# Side-chain replacements in a minibinder for a Rhodospirillales STAS domain-containing protein

The target is a STAS domain-containing protein from Rhodospirillales.

Target sequence: MDYAFTTIEGCDGILLSGRCTYEDGTRFHDMLRDWDFAASPKVPIDLRFVTFIDSAAIGMMFILANRCREAGGHIIASGAAPHILRALRRAALDRYMEFR

Starting minibinder: SEEEEEEEEEEEVEELLEELQQVFMEIAEIAMNFLVKGGKISLKEAKKKLKKKSKKFKKLARKVEKFSSEDLEDLADIIKDFINSFQGFLEKQQ

Here is the predicted structure of the unmutated complex.
């Protein structure tokens, strides 16, 4: 998994790419450490380039969503391929973030 | 009344869903802390913490069986798969 902080539709957001798995714990931790949750009430996440997620990556997405909500914000995740979106919805992540 | 019972069951399902999500987040944090470069927790600590959270999950999973909810069943299955995968990973790290 790779991540980049970038501008998405006029907001500071996060671009995720590649295979998001178990082995990406360090990169996910660095992303959480470096993102300023208090700076933006809206967090757009671009999932267009994510090719695979496993249950560990889903758990990490819950951590991200919860920290956003604790700071008073919310996540708008966009562009997930159908199989990625199905996995995220099976985990009930749509209760924690908006999917577009 | 039947309406009051349905509302109470829906509240119990929502509460259980939130508990499952919380324990899942806790287990994912154990995995992240173990996998981080330089390691925040040791293999021994990760095994101990995962065992404790797995017991908490198992109690919640038994409650899931009492409800007819696809959301509860799906999330419980995902958490179970994660625990099994992470346990297998930890066993390989000896």
């Amino acid at each position: 998994m790779d991540y980049a902080f970038t501008t998405i539709e006029g907001c500071d957001g996060i671009l995720l790419s590649g295979r998001c798995t178990y082995e990406d714990g360090t990169r996910f931790h660095d992303m959480l450490r470096d993102w300023d949750f208090a700076a933006s009430p809206k967090v757009p996440i671009d999932l267009r380039f994510v090719t695979f997620i496993d249950s560990a990556a889903i758990g990490m997405m819950f951590i991200l969503a919860n920290r956003c909500r604790e700071a008073g914000g919310h996540i708008i995740a966009s562009g997930a391929a159908p199989h990625i979106l199905r996995a995220l919805r099976r985990a009930a992540l749509d209760r924690y973030m908006e999917f577009r | 009344s039947e309406e009051e019972e349905e509302e109470e069951e829906e509240e119990e399902v929502e509460e259980l869903l939130e508990e499952l999500q919380q324990v899942f987040m806790e287990i994912a944090e154990i995995a992240m802390n173990f996998l981080v470069k330089g390691g925040k927790i040791s293999l021994k600590e990760a095994k101990k913490k995962l065992k404790k959270k797995s017991k908490k999950f198992k109690k919640l999973a038994r409650k899931v069986e009492k409800f007819s909810s696809e959301d509860l069943e799906d999330l419980a299955d995902i958490i179970k798969d994660f625990i099994n995968s992470f346990q297998g990973f930890l066993e390989k790290q000896q």

All structures and binding outcomes here are computed predictions, with no laboratory measurement behind them.

## Candidate 1: E18->T

E18, in the binder's first helix, has no lasting contact with the target. Replacing it with threonine is predicted to boost binding, and this candidate becomes the running best.

T18 forms a hydrogen bond with the target's R95. Binder E14 adds a backbone hydrogen bond with R95, while binder Q21 trades its bond to target Y96 for bonds to R95 and the A91 backbone. The short hydroxyl side chain probably helps organize this polar network.

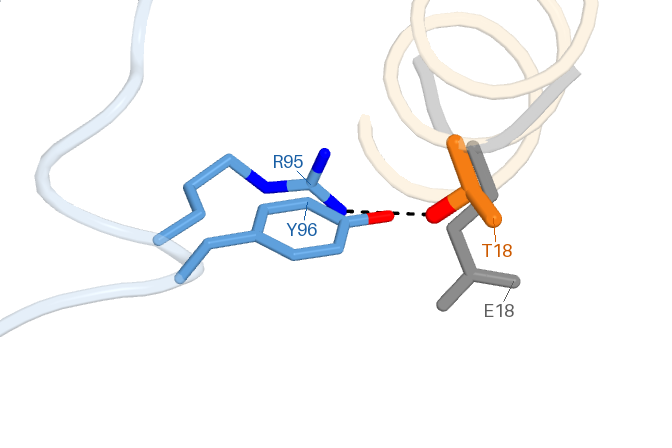
E18->T beside target R95 and Y96, with the old side chain in gray, the new one in orange and target residues in blue. Here and below, any dashes link polar atoms that lie close in one sampled model; the discussion ignores those that don't recur across predictions.

## Candidate 2: M25->R

M25, also in helix 1, rests against target F62, I63 and N66. Arginine here is strongly disfavored by the calculation. No reliable bound arrangement emerges, but a long, charged side chain plausibly fits poorly on this largely nonpolar patch.

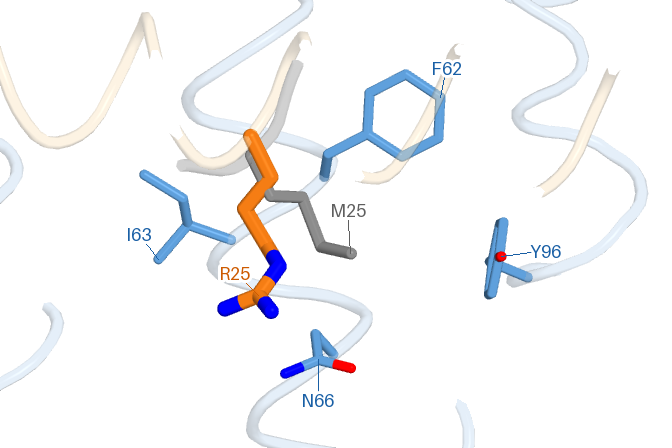
M25->R with target F62, I63, N66 and Y96.

## Candidate 3: E29->Q

The binder's E29, one turn further along, forms a salt bridge with target R67. Glutamine is predicted to diminish binding sharply, and the complex cannot be modelled with confidence. The replacement removes a charge while keeping the shape, but there are no dependable contacts to show whether charge is the cause.

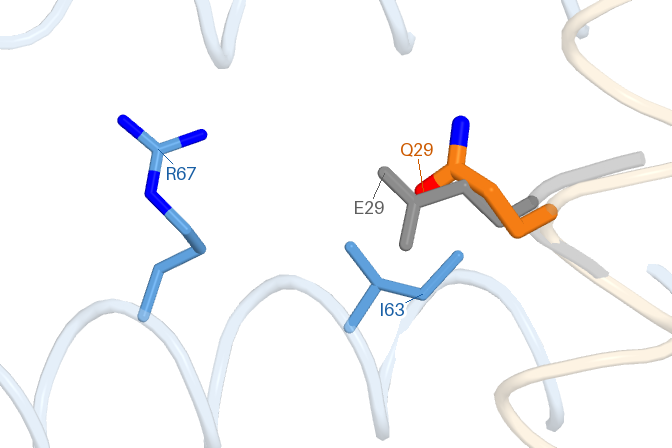
E29->Q near target I63 and R67.

## Candidate 4: E14->R

E14 in helix 1 holds target R95 through a salt bridge and a backbone hydrogen bond. The calculation heavily disfavors arginine, leaving the binder's placement uncertain. Repulsion between neighboring positive side chains is a likely reason.

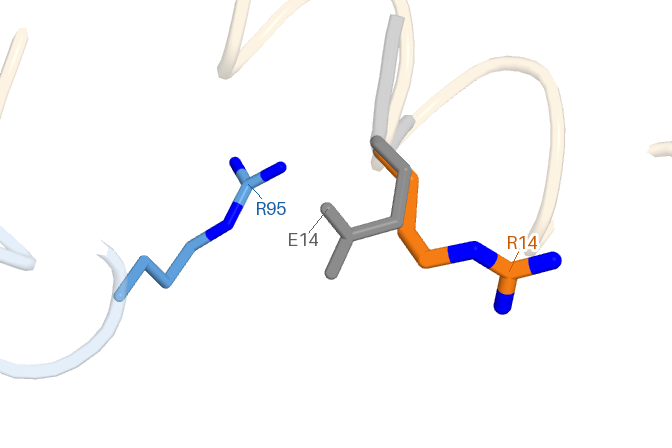
E14->R next to target R95.

## Candidate 5: V36->Q

V36 lies in the binder loop after helix 1 and touches target H29. With glutamine, predicted binding falls steeply and no trustworthy complex is found. A compact nonpolar group may suit the histidine ring better than a longer, flexible amide.

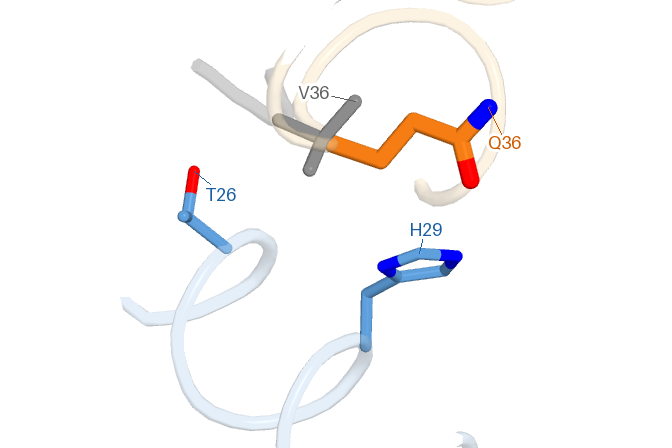
V36->Q with target T26 and H29.

## Candidate 6: Q21->Y

Q21 in helix 1 lies against target F62, R95 and Y96, and hydrogen-bonds to R95 and the backbones of A91 and A92. Tyrosine is strongly disfavored by the calculation, which yields no convincing bound structure. A glutamine amide can donate and accept hydrogen bonds in a small space, and a bulky ring probably cannot reproduce that geometry.

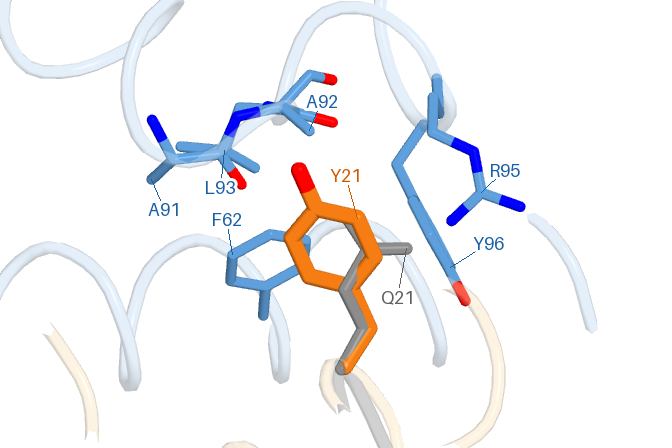
Q21->Y laid onto the earlier design's pose, among target F62, A91, A92, L93, R95 and Y96.

## Candidate 7: M25->F

This candidate puts phenylalanine in place of the binder methionine that meets target F62, I63 and N66. The replacement is predicted to diminish binding greatly, again without a reliable complex. Since charged arginine and nonpolar phenylalanine fare alike, bulk may be the shared problem.

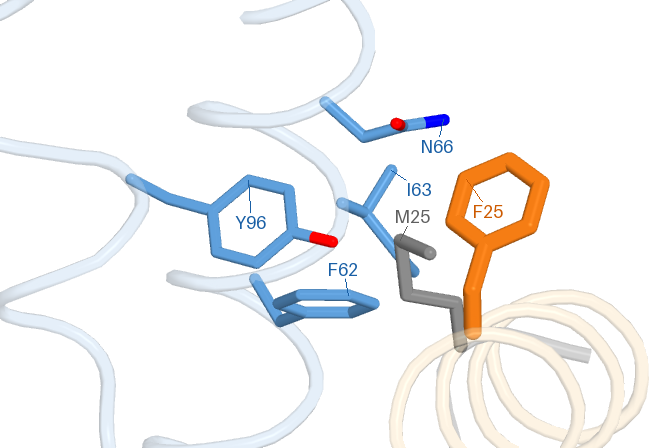
M25->F with target F62, I63, N66 and Y96.

## Candidate 8: E65->A

E65 sits in the binder's second helix and makes no persistent contact with the target. Alanine is favored by the calculation, so it joins T18 in the running best.

A65 does not reach the target either, and binder M25 loses its contact with target I63, so the contacts do not explain the gain. Alanine's preference for helices might steady the binder's fold.

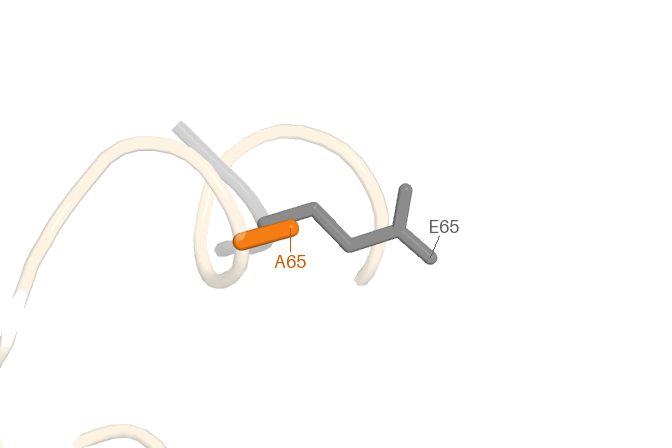
E65->A, with no target residue close enough to be drawn.

## Candidate 9: A31->Q

A31, late in helix 1, has no regular partner on the target. Glutamine is predicted to boost binding and is carried forward with T18 and A65.

Q31 only grazes target Y22 and A56, while binder L35 loses its contact with Y22. The longer polar side chain may fill out the rim of the interface, though such faint contacts are a weak explanation.

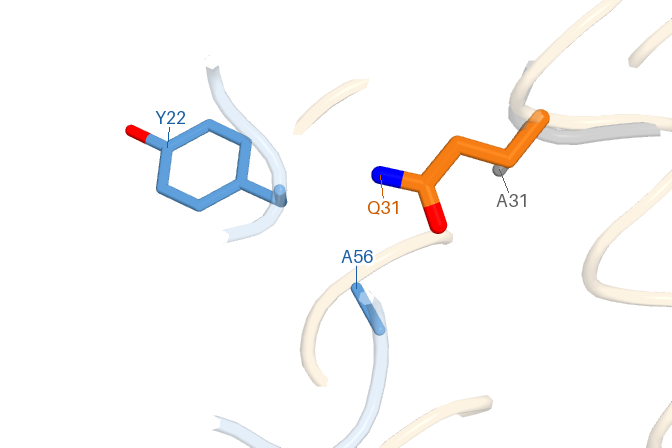
A31->Q near target Y22 and A56.

## Candidate 10: A28->I

A28 in helix 1 faces target G59, where the absence of a side chain lets the helices approach closely. The calculation disfavors isoleucine by a wide margin.

I28 touches target I63 as well as G59, and binder Q31 and I78 gain contacts with target Y22 and S55, respectively. However, binder E14 loses its backbone hydrogen bond with R95, and Q21 loses its bonds to R95 and the A91 backbone. The larger side chain probably shifts helix 1 enough to disturb this network.

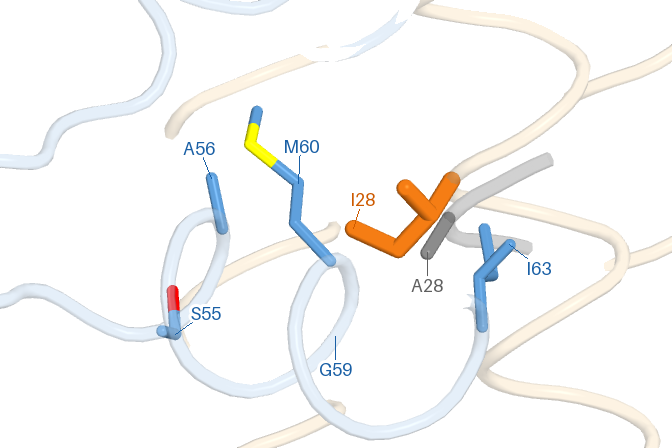
A28->I facing target S55, A56, G59, M60 and I63.

## Candidate 11: Q21->F

Phenylalanine replaces the binder glutamine that touches target F62 and Y96 and hydrogen-bonds to A91, A92 and R95. A large drop in binding is predicted, with no dependable placement of the binder. As with tyrosine, aromatic neighbors seem unable to make up for the ring's bulk and the missing amide.

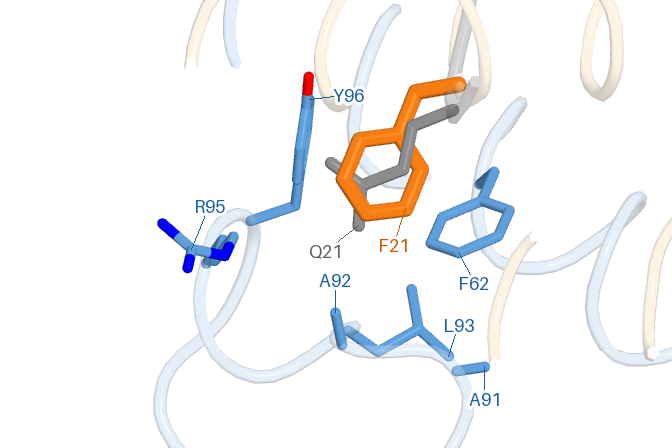
Q21->F among target F62, A91, A92, L93, R95 and Y96.

## Candidate 12: F89->K

F89, in the binder's third helix, leans on target Y22. Lysine leaves predicted binding essentially unchanged, and the running best keeps phenylalanine.

K89 still meets Y22, as binder Q31 and L35 now do, while binder F24 loses contact with target S55. Lysine's hydrocarbon stem can apparently stand in for the ring here.

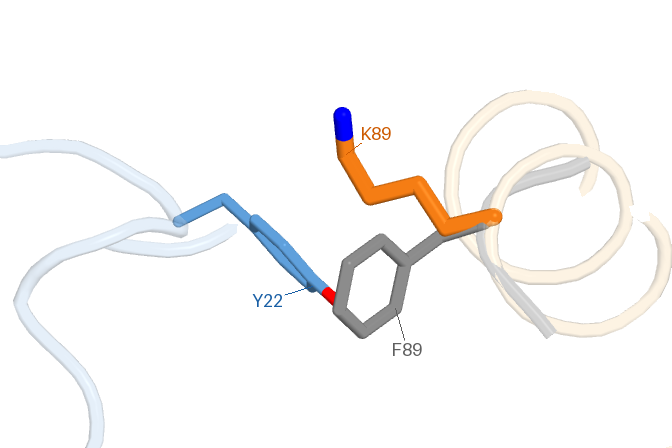
F89->K beside target Y22.

## Candidate 13: E14->N

Asparagine takes the place of binder E14, which has a salt bridge and a backbone hydrogen bond with target R95. The calculation neither favors nor disfavors it, so E14 stays.

N14 keeps the backbone bond without the salt bridge. Together with the arginine result, this suggests that avoiding a long, positive side chain matters more than supplying a negative one.

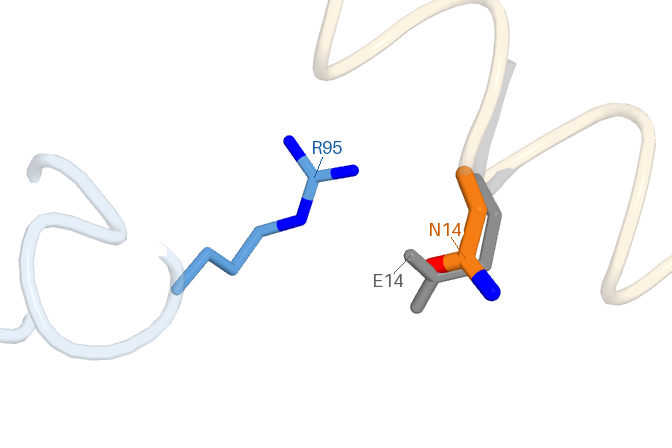
E14->N next to target R95.

## Candidate 14: F24->L

F24 in helix 1 spreads across target S55, I58, G59 and F62. Leucine is predicted to diminish binding severely.

L24 retains only G59 and F62. Binder E14 loses its backbone bond with R95, Q21 stops nestling against R95, and K40 loses its hydrogen bond to target H29. New contacts from binder Q31 to the target's Y22 backbone and from I78 to S55 do not compensate. The broad ring likely seats the helix in a way that leucine cannot.

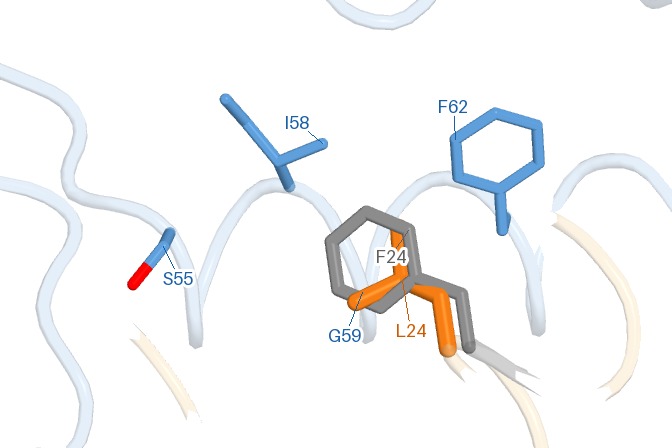
F24->L over target S55, I58, G59 and F62.

## Candidate 15: F82->V

F82 in helix 3 contacts target S55 and A56. Predicted binding is about the same with valine, which is not adopted.

V82 reaches only S55, and binder F24 loses its own contact with that serine. Ring size seems to matter much less here than at position 24.

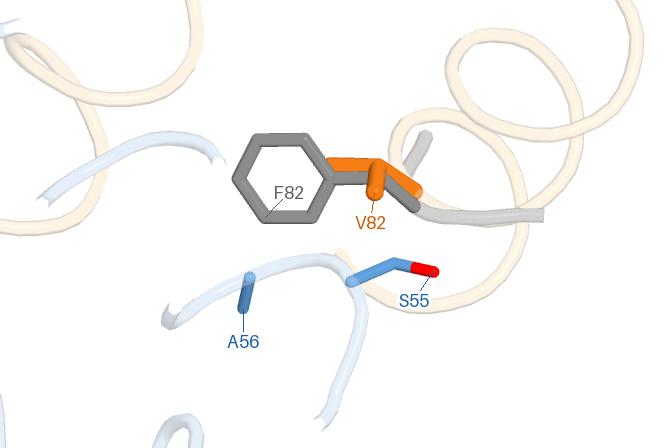
F82->V with target S55 and A56.

## Candidate 16: A28->S

Serine replaces the binder alanine opposite target G59. The calculation shows no real preference, and alanine remains.

S28 touches G59 and I63, while binder F24 slips off target S55. Unlike isoleucine, serine leaves the R95 network intact, which suggests that small size matters more than polarity at this position.

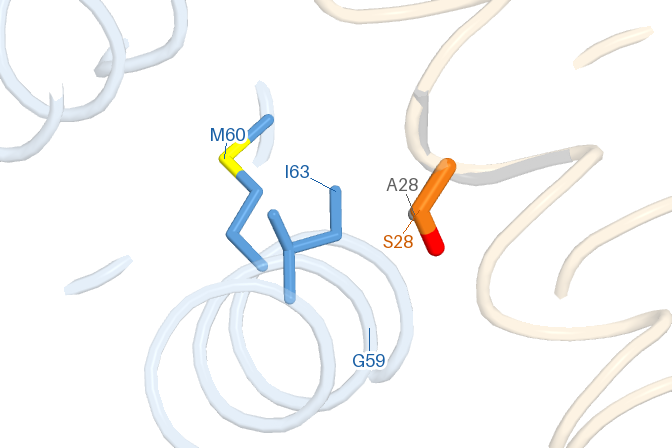
A28->S facing target G59, M60 and I63.

## Candidate 17: E29->K

In the running best, binder E29 lies against target I63 and forms a salt bridge with R67. Reversing its charge has little predicted effect on binding, and E29 is retained.

K29 keeps the I63 contact and loses the salt bridge, which therefore appears dispensable. The contacts do not explain why glutamine fares so much worse, although that candidate lacks A65 and Q31.

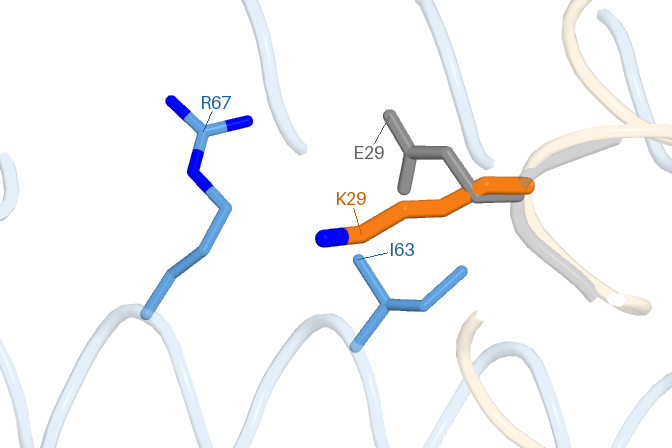
E29->K near target I63 and R67.

## Candidate 18: M25->T

Binder M25 now touches target F62 and N66. Threonine is predicted to bind about equally well, leaving the running best as it is.

T25 keeps F62 and exchanges N66 for I63. Tolerance of a small residue fits the idea that arginine and phenylalanine are too bulky.

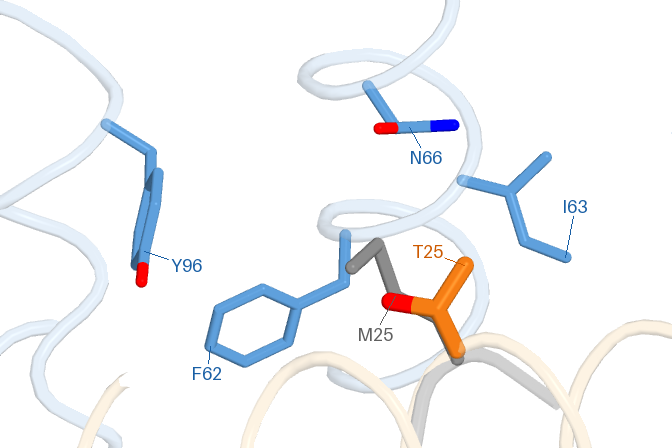
M25->T with target F62, I63, N66 and Y96.

## Candidate 19: L17->V

L17 in helix 1 lies along target R95. Valine is disfavored by the calculation and is not carried forward.

V17 still touches R95, but binder Q21 loses both its hydrogen bond and its close contact with that arginine. Leucine's extra reach may hold R95 where Q21 can engage it.

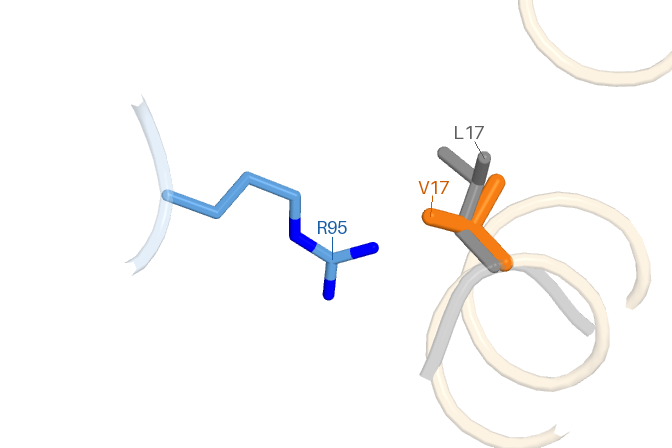
L17->V alongside target R95.

## The final design: E18->T + A31->Q + E65->A

The best design overall is candidate 9. It is predicted to bind far better than the starting minibinder, and its interface is modelled with confidence.

Final sequence: SEEEEEEEEEEEVEELLTELQQVFMEIAEIQMNFLVKGGKISLKEAKKKLKKKSKKFKKLARKVAKFSSEDLEDLADIIKDFINSFQGFLEKQQ

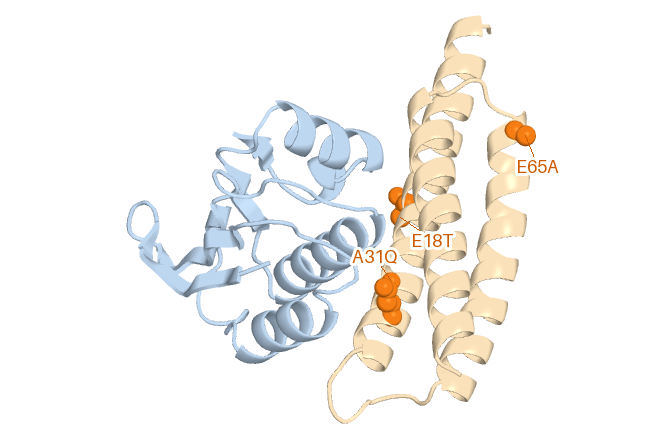
The whole final complex, with the target in pale blue, the binder in pale orange and the side chains that differ from the start as orange spheres.

## What this target wants from a binder

The predictions favor a binder whose first helix carries most of the interface. Around target R95 and the A91 and A92 backbones, they favor an amide at binder position 21, threonine at 18, leucine at 17, and glutamate or asparagine at 14. Against the target helix spanning S55 to N66, they favor phenylalanine at 24, a small residue at 28, and methionine or threonine at 25.

Toward target Y22 and H29, glutamine at binder position 31 and valine at 36 are preferred, and alanine is favored at 65, away from the interface. Positions 82 and 89 appear more forgiving, and 29 accepts glutamate or lysine. Binder M32, L35, K40, L75 and I78 also contact the target, but their preferences are untested.

The calculation argues against aromatic rings at 21, bulky side chains at 25 and 28, arginine at 14, smaller side chains at 17 and 24, and glutamine at 29 or 36. New contacts elsewhere do not appear to repay a disturbance of the network around target R95.